# Minibinder design against a bacterial HIT domain-containing protein

Target sequence: MSVEIFNGTMQKFGAPDTVICQFQYWSVLLRPAQLTLGALVLVAHEPVQSFSALSSTSFAELQIVTGKIDTALKKAFQYDKLNYLMLMMVDPDVHFHVIPRYAQAREFAGKTFLDAGWPGVPDFSRINETDKEMNQQIIEHLISCWECS

Starting binder: SMFYELILETLKRFYDEETAKKIVEKVREAIEKGEPPVTFLAPESKYGVYPNLSIIARGDDGIIVRLNFYPDGTVEIKIERQ

Structure prediction before any mutation:
Amino acid sequence: MSVEIFNGTMQKFGAPDTVICQFQYWSVLLRPAQLTLGALVLVAHEPVQSFSALSSTSFAELQIVTGKIDTALKKAFQYDKLNYLMLMMVDPDVHFHVIPRYAQAREFAGKTFLDAGWPGVPDFSRINETDKEMNQQIIEHLISCWECS
Amino acid sequence: SMFYELILETLKRFYDEETAKKIVEKVREAIEKGEPPVTFLAPESKYGVYPNLSIIARGDDGIIVRLNFYPDGTVEIKIERQ
């Protein structure tokens, strides 16, 4: 038996199909639009609309979750830098875009992935075009690199 | 049962224990009576807002309980059996 939580932000980013892992207070999704290879969305479960309004328990879990993200993405894709962006405008739930950054192109599943904004800020206008099948391969690879705890 | 306890512990993330128990009782009644989707009004969460989310609980016997929470305070219980 199991329980899953889905808020509006998670659904807009393709949950449940995009879910990599759900924690008690946070969910990790593959970002459908792959700005860079392995880009994720990290969504809070608490229905607050301000980062500072999260409970101390949510903040404590955030440390654990981000540690696991960092490790899994490093193992999976060998990023050069990792960016966490909180840009809450349209989507009201607390969330981060987690954007791995690459100085050079990466190859995955027969496709070349670029970081068009390197070494500047992430460029949300120049994404790597992927379909659902490619995104599923990225998800499966990330899950295989995910440390259980 | 363990199924209702799992739903209760999940609801307690958003509500005080008394409200969470009342919601679980509505879920239990909907399951036992086999009634159509149940809709009711719940108070604001312990965060001072109405939750806007879905909770999907899956039992080992194939029962699926779907709790939909809306910004106007409406809660909808849907039940499927596999």

All structures and outcomes here are computed predictions, and none was measured in a lab.

Candidate 1. Lysine in place of Phe14, proline in place of Ile55 and histidine in place of Arg58 give a large predicted loss, with no reliable placement of the binder. In the starting design, Phe14 rests against target Ile5 and Pro47, and Arg58 pairs backbone to backbone with target Ser2. Charge on a nonpolar patch or proline in the binder's pairing strand could each be responsible.

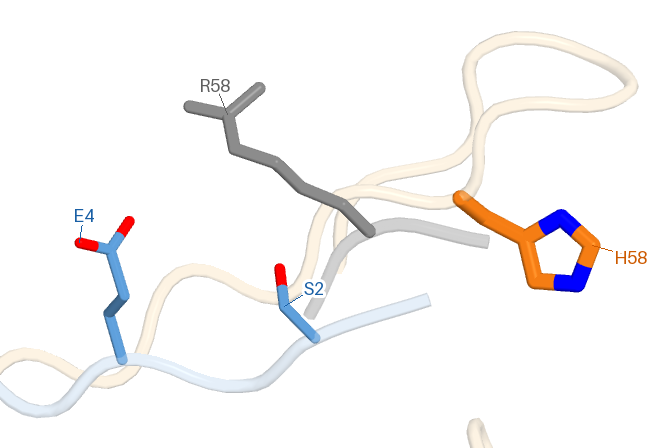
Histidine in place of Arg58 near target Ser2 and Glu4, laid onto the earlier pose, with old side chains gray, new ones orange and target residues blue. Only one of the repeated predictions is pictured each time, with dashes for its possible hydrogen bonds; the text goes by what most predictions agree on, which may be fewer bonds.

Candidate 2. Leucine in place of Phe14 is predicted to be neutral, so the starting design remains the current lead. The smaller side chain keeps target Pro47 but gives up target Ile5, suggesting that an aromatic ring is not essential here.

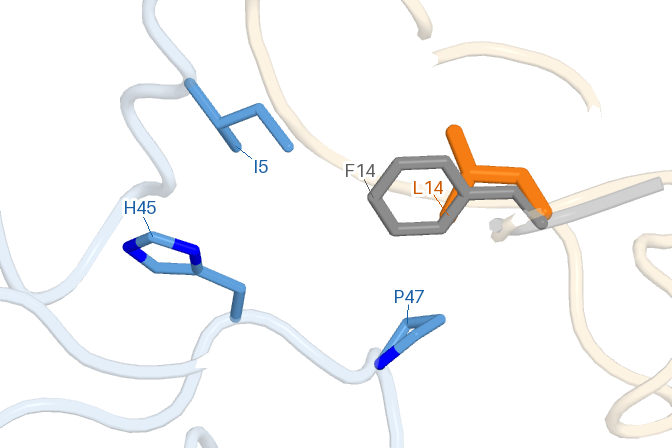
Leucine in place of Phe14, with target Ile5, His45 and Pro47.

Candidate 3. With arginine in place of Leu6 and glutamate in place of Arg13, the binder underperforms in silico. In its first helix, Leu6 covers target Met1, Ser2 and Val3, whereas arginine reaches only Met1. Glutamate cannot donate Arg13's hydrogen bond to the backbone of target Gln24. Either loss may matter.

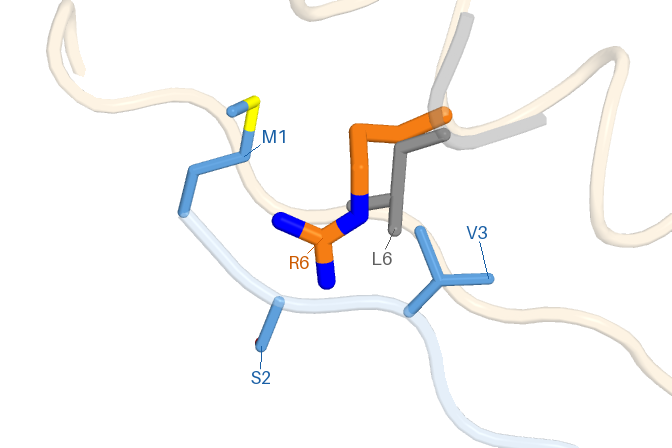
Arginine in place of Leu6, with target Met1, Ser2 and Val3.

Candidate 4. Tryptophan in place of Phe3, threonine in place of Ile55 and tryptophan in place of Arg58 come out far behind in the prediction. In the current lead, Phe3 touches target Met1, Ile55 only grazes the target, and Arg58 pairs with target Ser2. Two bulky rings may crowd the target's N-terminus, but the modelled complex is too uncertain to tell.

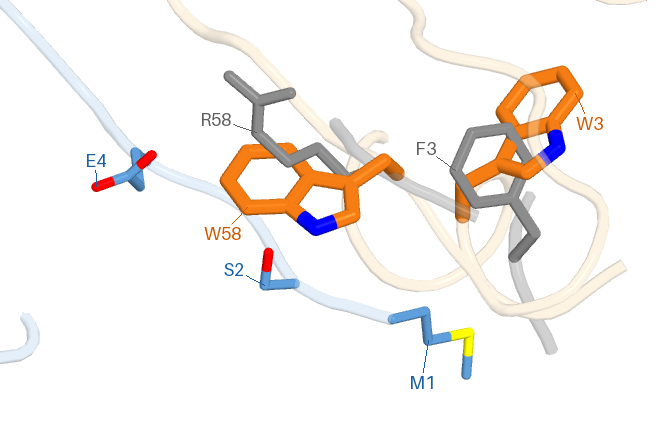
Tryptophans in place of Arg58 and Phe3, laid onto the earlier pose, with target Met1, Ser2 and Glu4.

Candidate 5. Proline in place of Glu44 and isoleucine in place of Leu53 yield a predicted gain and become the current lead. Binder position 44 has no lasting target contact either way, Ile53 meets target Asn7 as leucine does, and binder Phe14 gains target His45. Proline may stiffen its loop and isoleucine may favor the strand, though neither is tested alone.

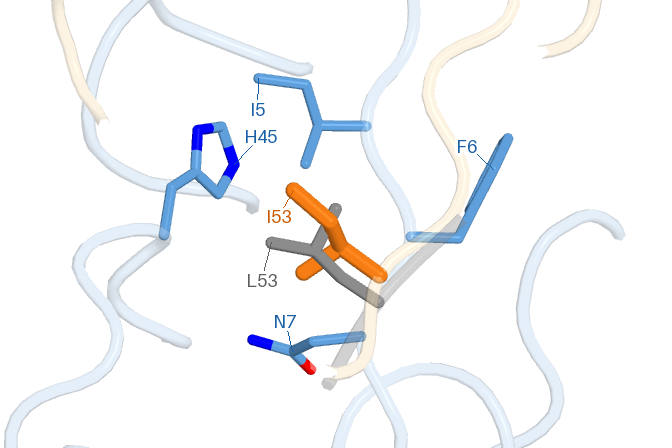
Isoleucine in place of Leu53, with target Ile5, Phe6, Asn7 and His45.

Candidate 6. Isoleucine in place of Leu6, alanine in place of Ser54 and valine in place of Ala57 are predicted to be strongly deleterious. Along the binder's strand, Ala54 keeps the backbone bond to target Phe6, while Val57, Ile55 and Asn52 gain contacts with target Val3, Ile5 and Gly8, respectively. In the helix, however, position 6 loses target Ser2, Arg13 stops lying against target Gln24 and Tyr25, and Phe14 leaves target His45. The helix's losses seem to outweigh the strand's gains.

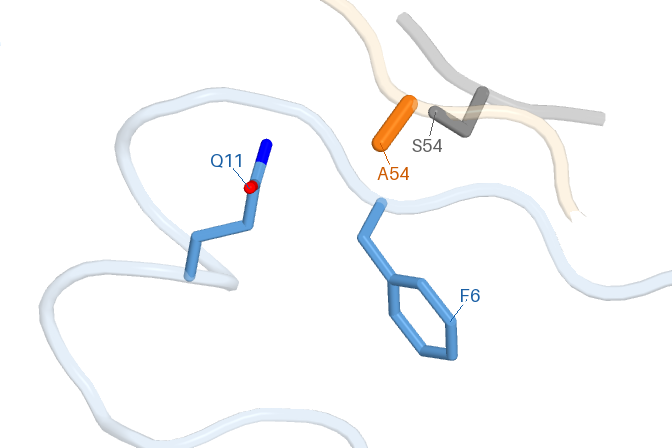
Alanine in place of Ser54, with target Phe6 and Gln11.

Candidate 7. Given tryptophan in place of Phe14 and glutamate in place of Asn52, the binder is predicted to bind much more weakly. Trp14 retains target Ile5, His45 and Pro47, and Glu52 adds a backbone hydrogen bond to target Gly8. These contacts do not explain the drop.

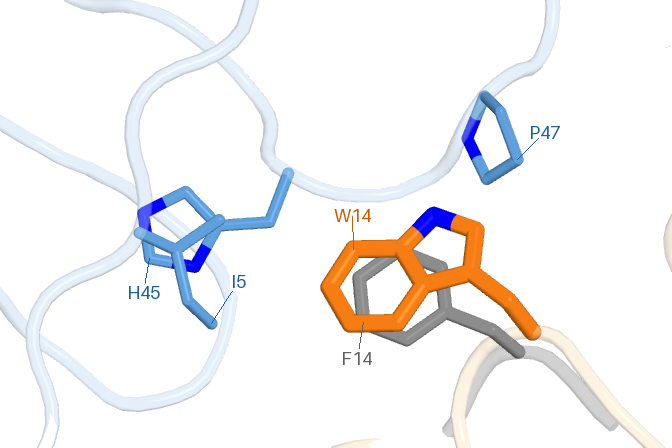
Tryptophan in place of Phe14, with target Ile5, His45 and Pro47.

Candidate 8. Serine in place of Phe14 and leucine in place of Ser45 underperform sharply in silico, leaving the binding mode unresolved. A small polar serine probably cannot cover target Ile5, His45 and Pro47 as Phe14 does. Binder Ser45 only skims Pro47, and extra bulk there could also interfere.

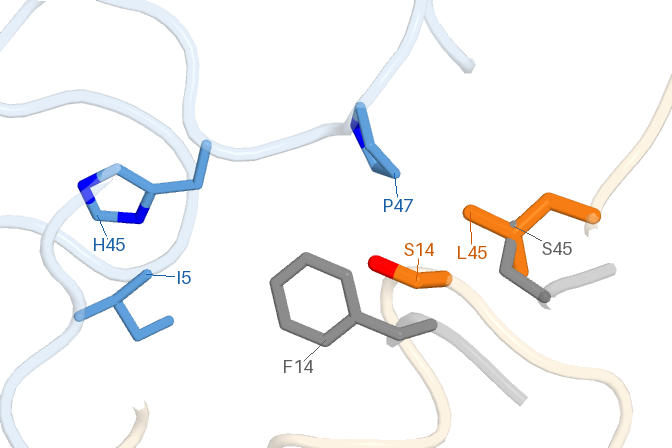
Serine in place of Phe14 and leucine in place of Ser45, with target Ile5, His45 and Pro47.

Candidate 9. Tyrosine in place of Phe3 and tyrosine in place of Phe14 bring a large predicted loss. Tyr3 still meets target Met1, but Tyr14 keeps only target Pro47. Binder Leu6 loses target Ser2 and binder Val49 loses Pro47, although Ile53 gains target Ile5. Leucine at 14 gives up Ile5 without penalty, so the likelier problem is accommodating one or both hydroxyl groups.

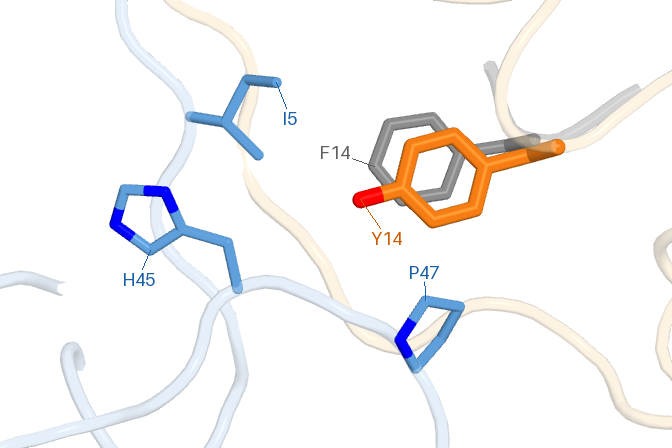
Tyrosine in place of Phe14, with the old binder laid onto the new pose, near target Ile5, His45 and Pro47.

Candidate 10. Phenylalanine in place of Val49 falls far behind in the prediction. The ring keeps target Pro47 and adds target Gln49, and binder Asn52 bonds to the backbone of target Gly8. Meanwhile, binder Arg13 loses target Tyr25 and Phe14 loses target His45, suggesting that bulk in this loop unseats the helix.

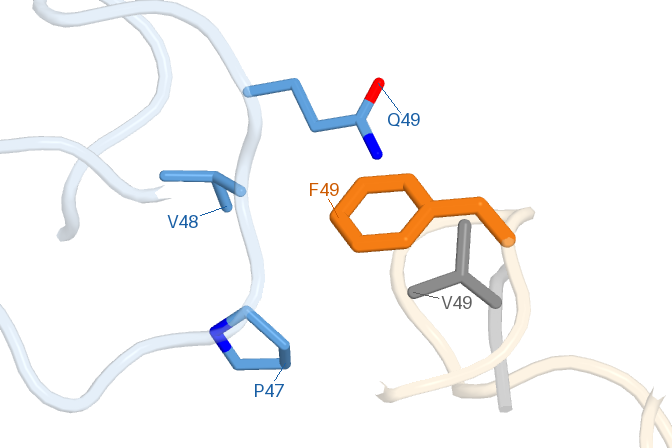
Phenylalanine in place of Val49, with target Pro47, Val48 and Gln49.

Candidate 11. Lysine in place of Arg13 and leucine in place of Ile56 are predicted to weaken binding greatly. Lysine retains the charge but loses the hydrogen bond to target Gln24 and the contact with target Tyr25. Leu56 still pairs with the backbone of target Glu4 but leaves target Phe6's side. Binder Arg58 also loses a salt bridge to Glu4, and Phe14 loses target His45. New contacts from binder Asn52 and Ile53 evidently do not compensate.

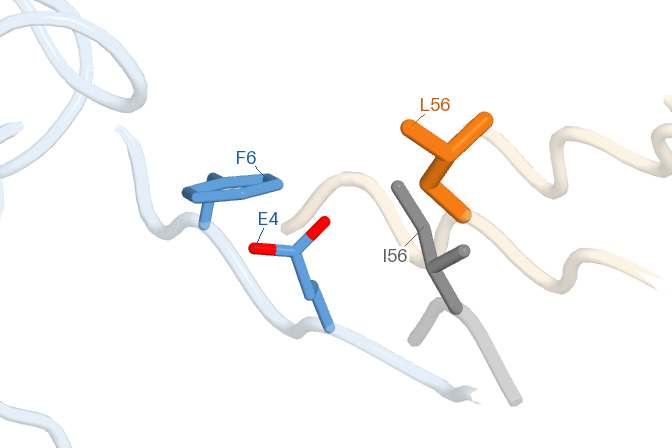
Leucine in place of Ile56, with target Glu4 and Phe6.

Candidate 12. Glutamate in place of Met2, histidine in place of Asn52 and leucine in place of Ala57 underperform by a wide margin in silico, with no dependable docked structure. Met2 offers target Met1 a nonpolar partner, a role glutamate suits poorly. Asn52 and Ala57 only brush the target and may lack room for larger residues.

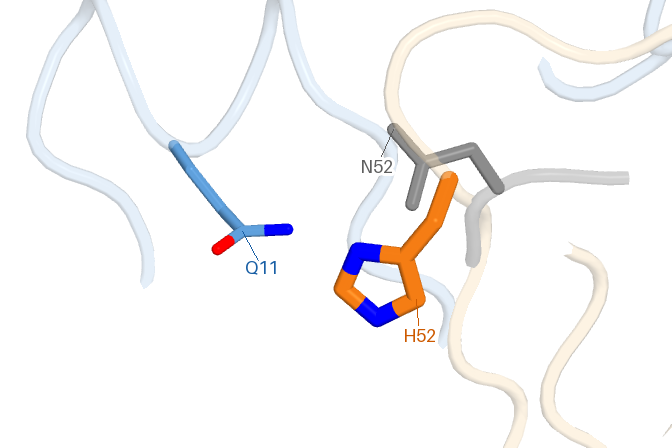
Histidine in place of Asn52, with target Gln11.

Candidate 13. Phenylalanine in place of Tyr47, leucine in place of Pro51 and asparagine in place of Ser54 come out ahead in the prediction and are carried forward. Binder Phe47 gives up a hydrogen bond to target Glu46 but still lies across target Glu46, Pro47 and Val48. Leu51 reaches Pro47, where proline makes no stable contact, and Asn54 preserves the backbone pairing with target Phe6. Fuller nonpolar cover of Pro47 is a plausible cause, though no swap is isolated.

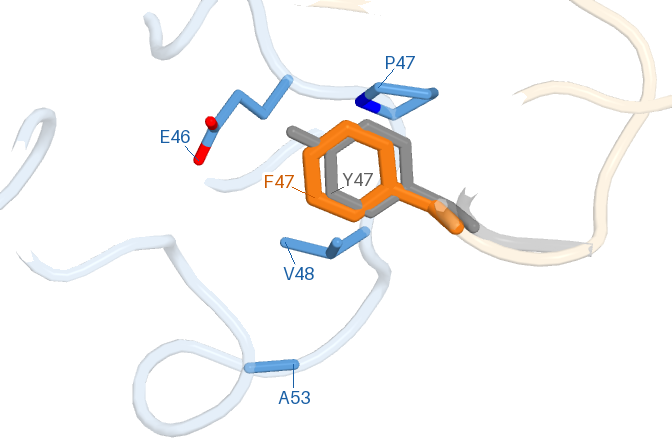
Phenylalanine in place of Tyr47, with target Glu46, Pro47, Val48 and Ala53.

Candidate 14. Glutamate in place of Lys21 and aspartate in place of Phe47 produce a steep predicted loss, and the binder cannot be positioned with confidence. Lys21, in the second helix, has no consistent target contact. Aspartate is the likelier cause, since it replaces the ring covering target Pro47 and Val48 with a negative charge beside target Glu46.

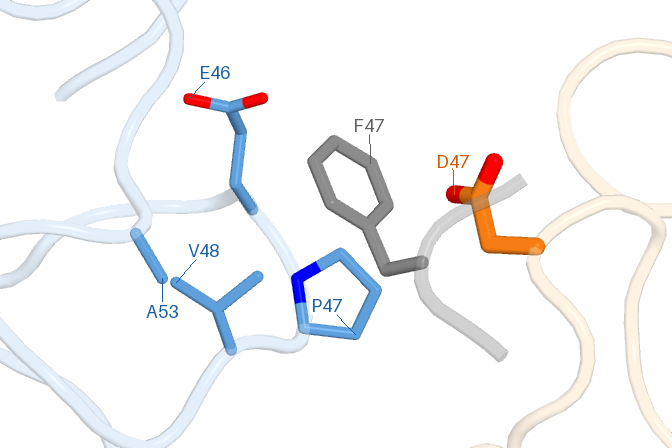
Aspartate in place of Phe47, with target Glu46, Pro47, Val48 and Ala53.

Candidate 15. Methionine in place of Phe47 is predicted to be highly deleterious. It keeps target Val48 but loses target Glu46 and Pro47. Being hydrophobic appears insufficient here, as both tyrosine and phenylalanine span all three residues with a flat ring.

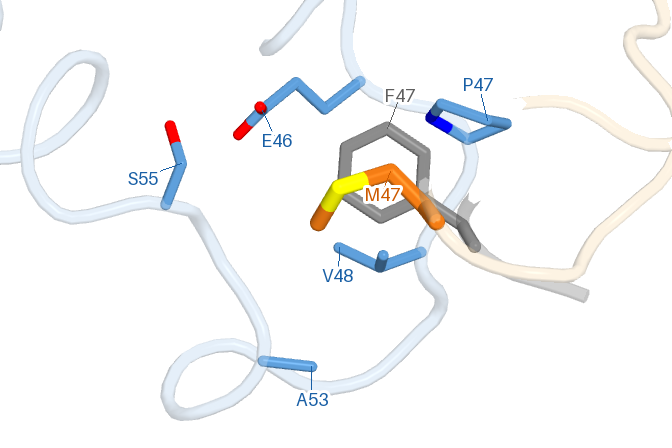
Methionine in place of Phe47, with target Glu46, Pro47, Val48, Ala53 and Ser55.

Candidate 16. With glutamate in place of Lys12, the binder outperforms the current lead in silico, and the swap is kept. Neither side chain holds a contact with the target, but nearby binder Thr10 regains a contact with target Ile5 seen in the starting design. The benefit is probably indirect, perhaps through charge or the seating of the helix.

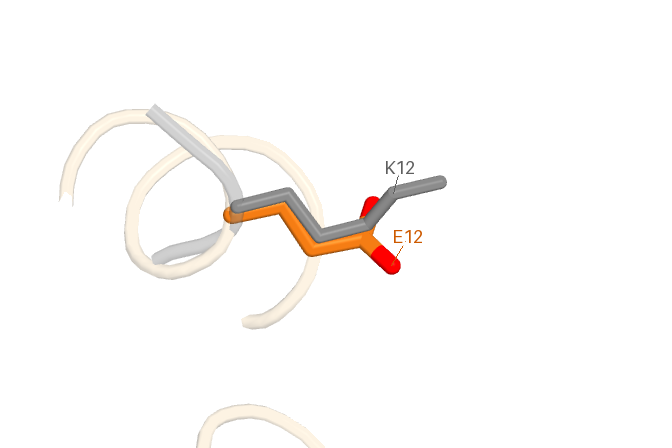
Glutamate in place of Lys12, with no target residue close enough to be drawn.

Best design overall: SMFYELILETLERFYDEETAKKIVEKVREAIEKGEPPVTFLAPPSKFGVYLNINIIARGDDGIIVRLNFYPDGTVEIKIERQ

It carries Glu12, Pro44, Phe47, Leu51, Ile53 and Asn54, has a confidently modelled interface, and is predicted to bind much more tightly than the starting design.

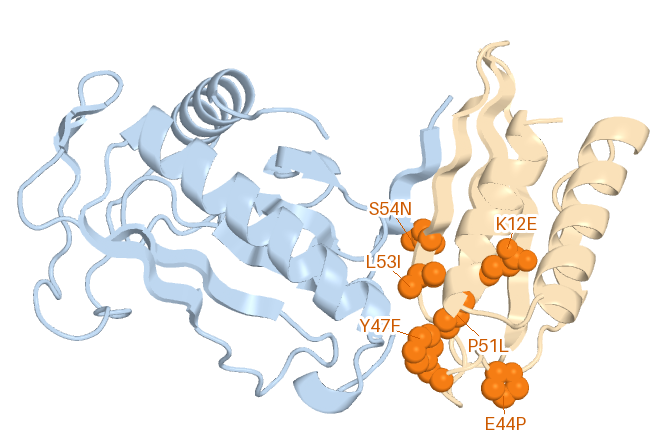
The final complex, target pale blue and binder pale orange, with side chains that differ from the start as orange spheres.

The predictions favor a binder strand that pairs with the target's N-terminal strand, joining binder Asn54, Ile56 and Arg58 to the backbones of target Phe6, Glu4 and Ser2. Their side chains contribute too: Asn54 hydrogen-bonds to target Gln11, Ile56 lies against Phe6, and Arg58 forms a salt bridge with Glu4. At the two ends, binder Ile53 meets target Asn7 and Asp60 bonds to the backbone of target Met1.

Alongside, the favored helix covers target Met1, Val3 and Ile5 with the largely nonpolar Met2, Phe3, Leu6 and Thr10. It has arginine at 13 to reach target Gln24 and Tyr25, phenylalanine or leucine at 14, and glutamate rather than lysine at 12. Around target Pro47, the predictions favor a binder loop with an aromatic ring at 47, a compact valine at 49 and leucine at 51.

The clearest swaps to avoid are methionine at binder position 47 and phenylalanine at 49, each a large predicted loss alone. Charge at 6 or 47, polar or larger residues at 14, replacement of Arg13 and proline in the pairing strand also look unfavorable, though these are tested only in combination. Added contacts are not expected to help if they cost the helix its hold on the target.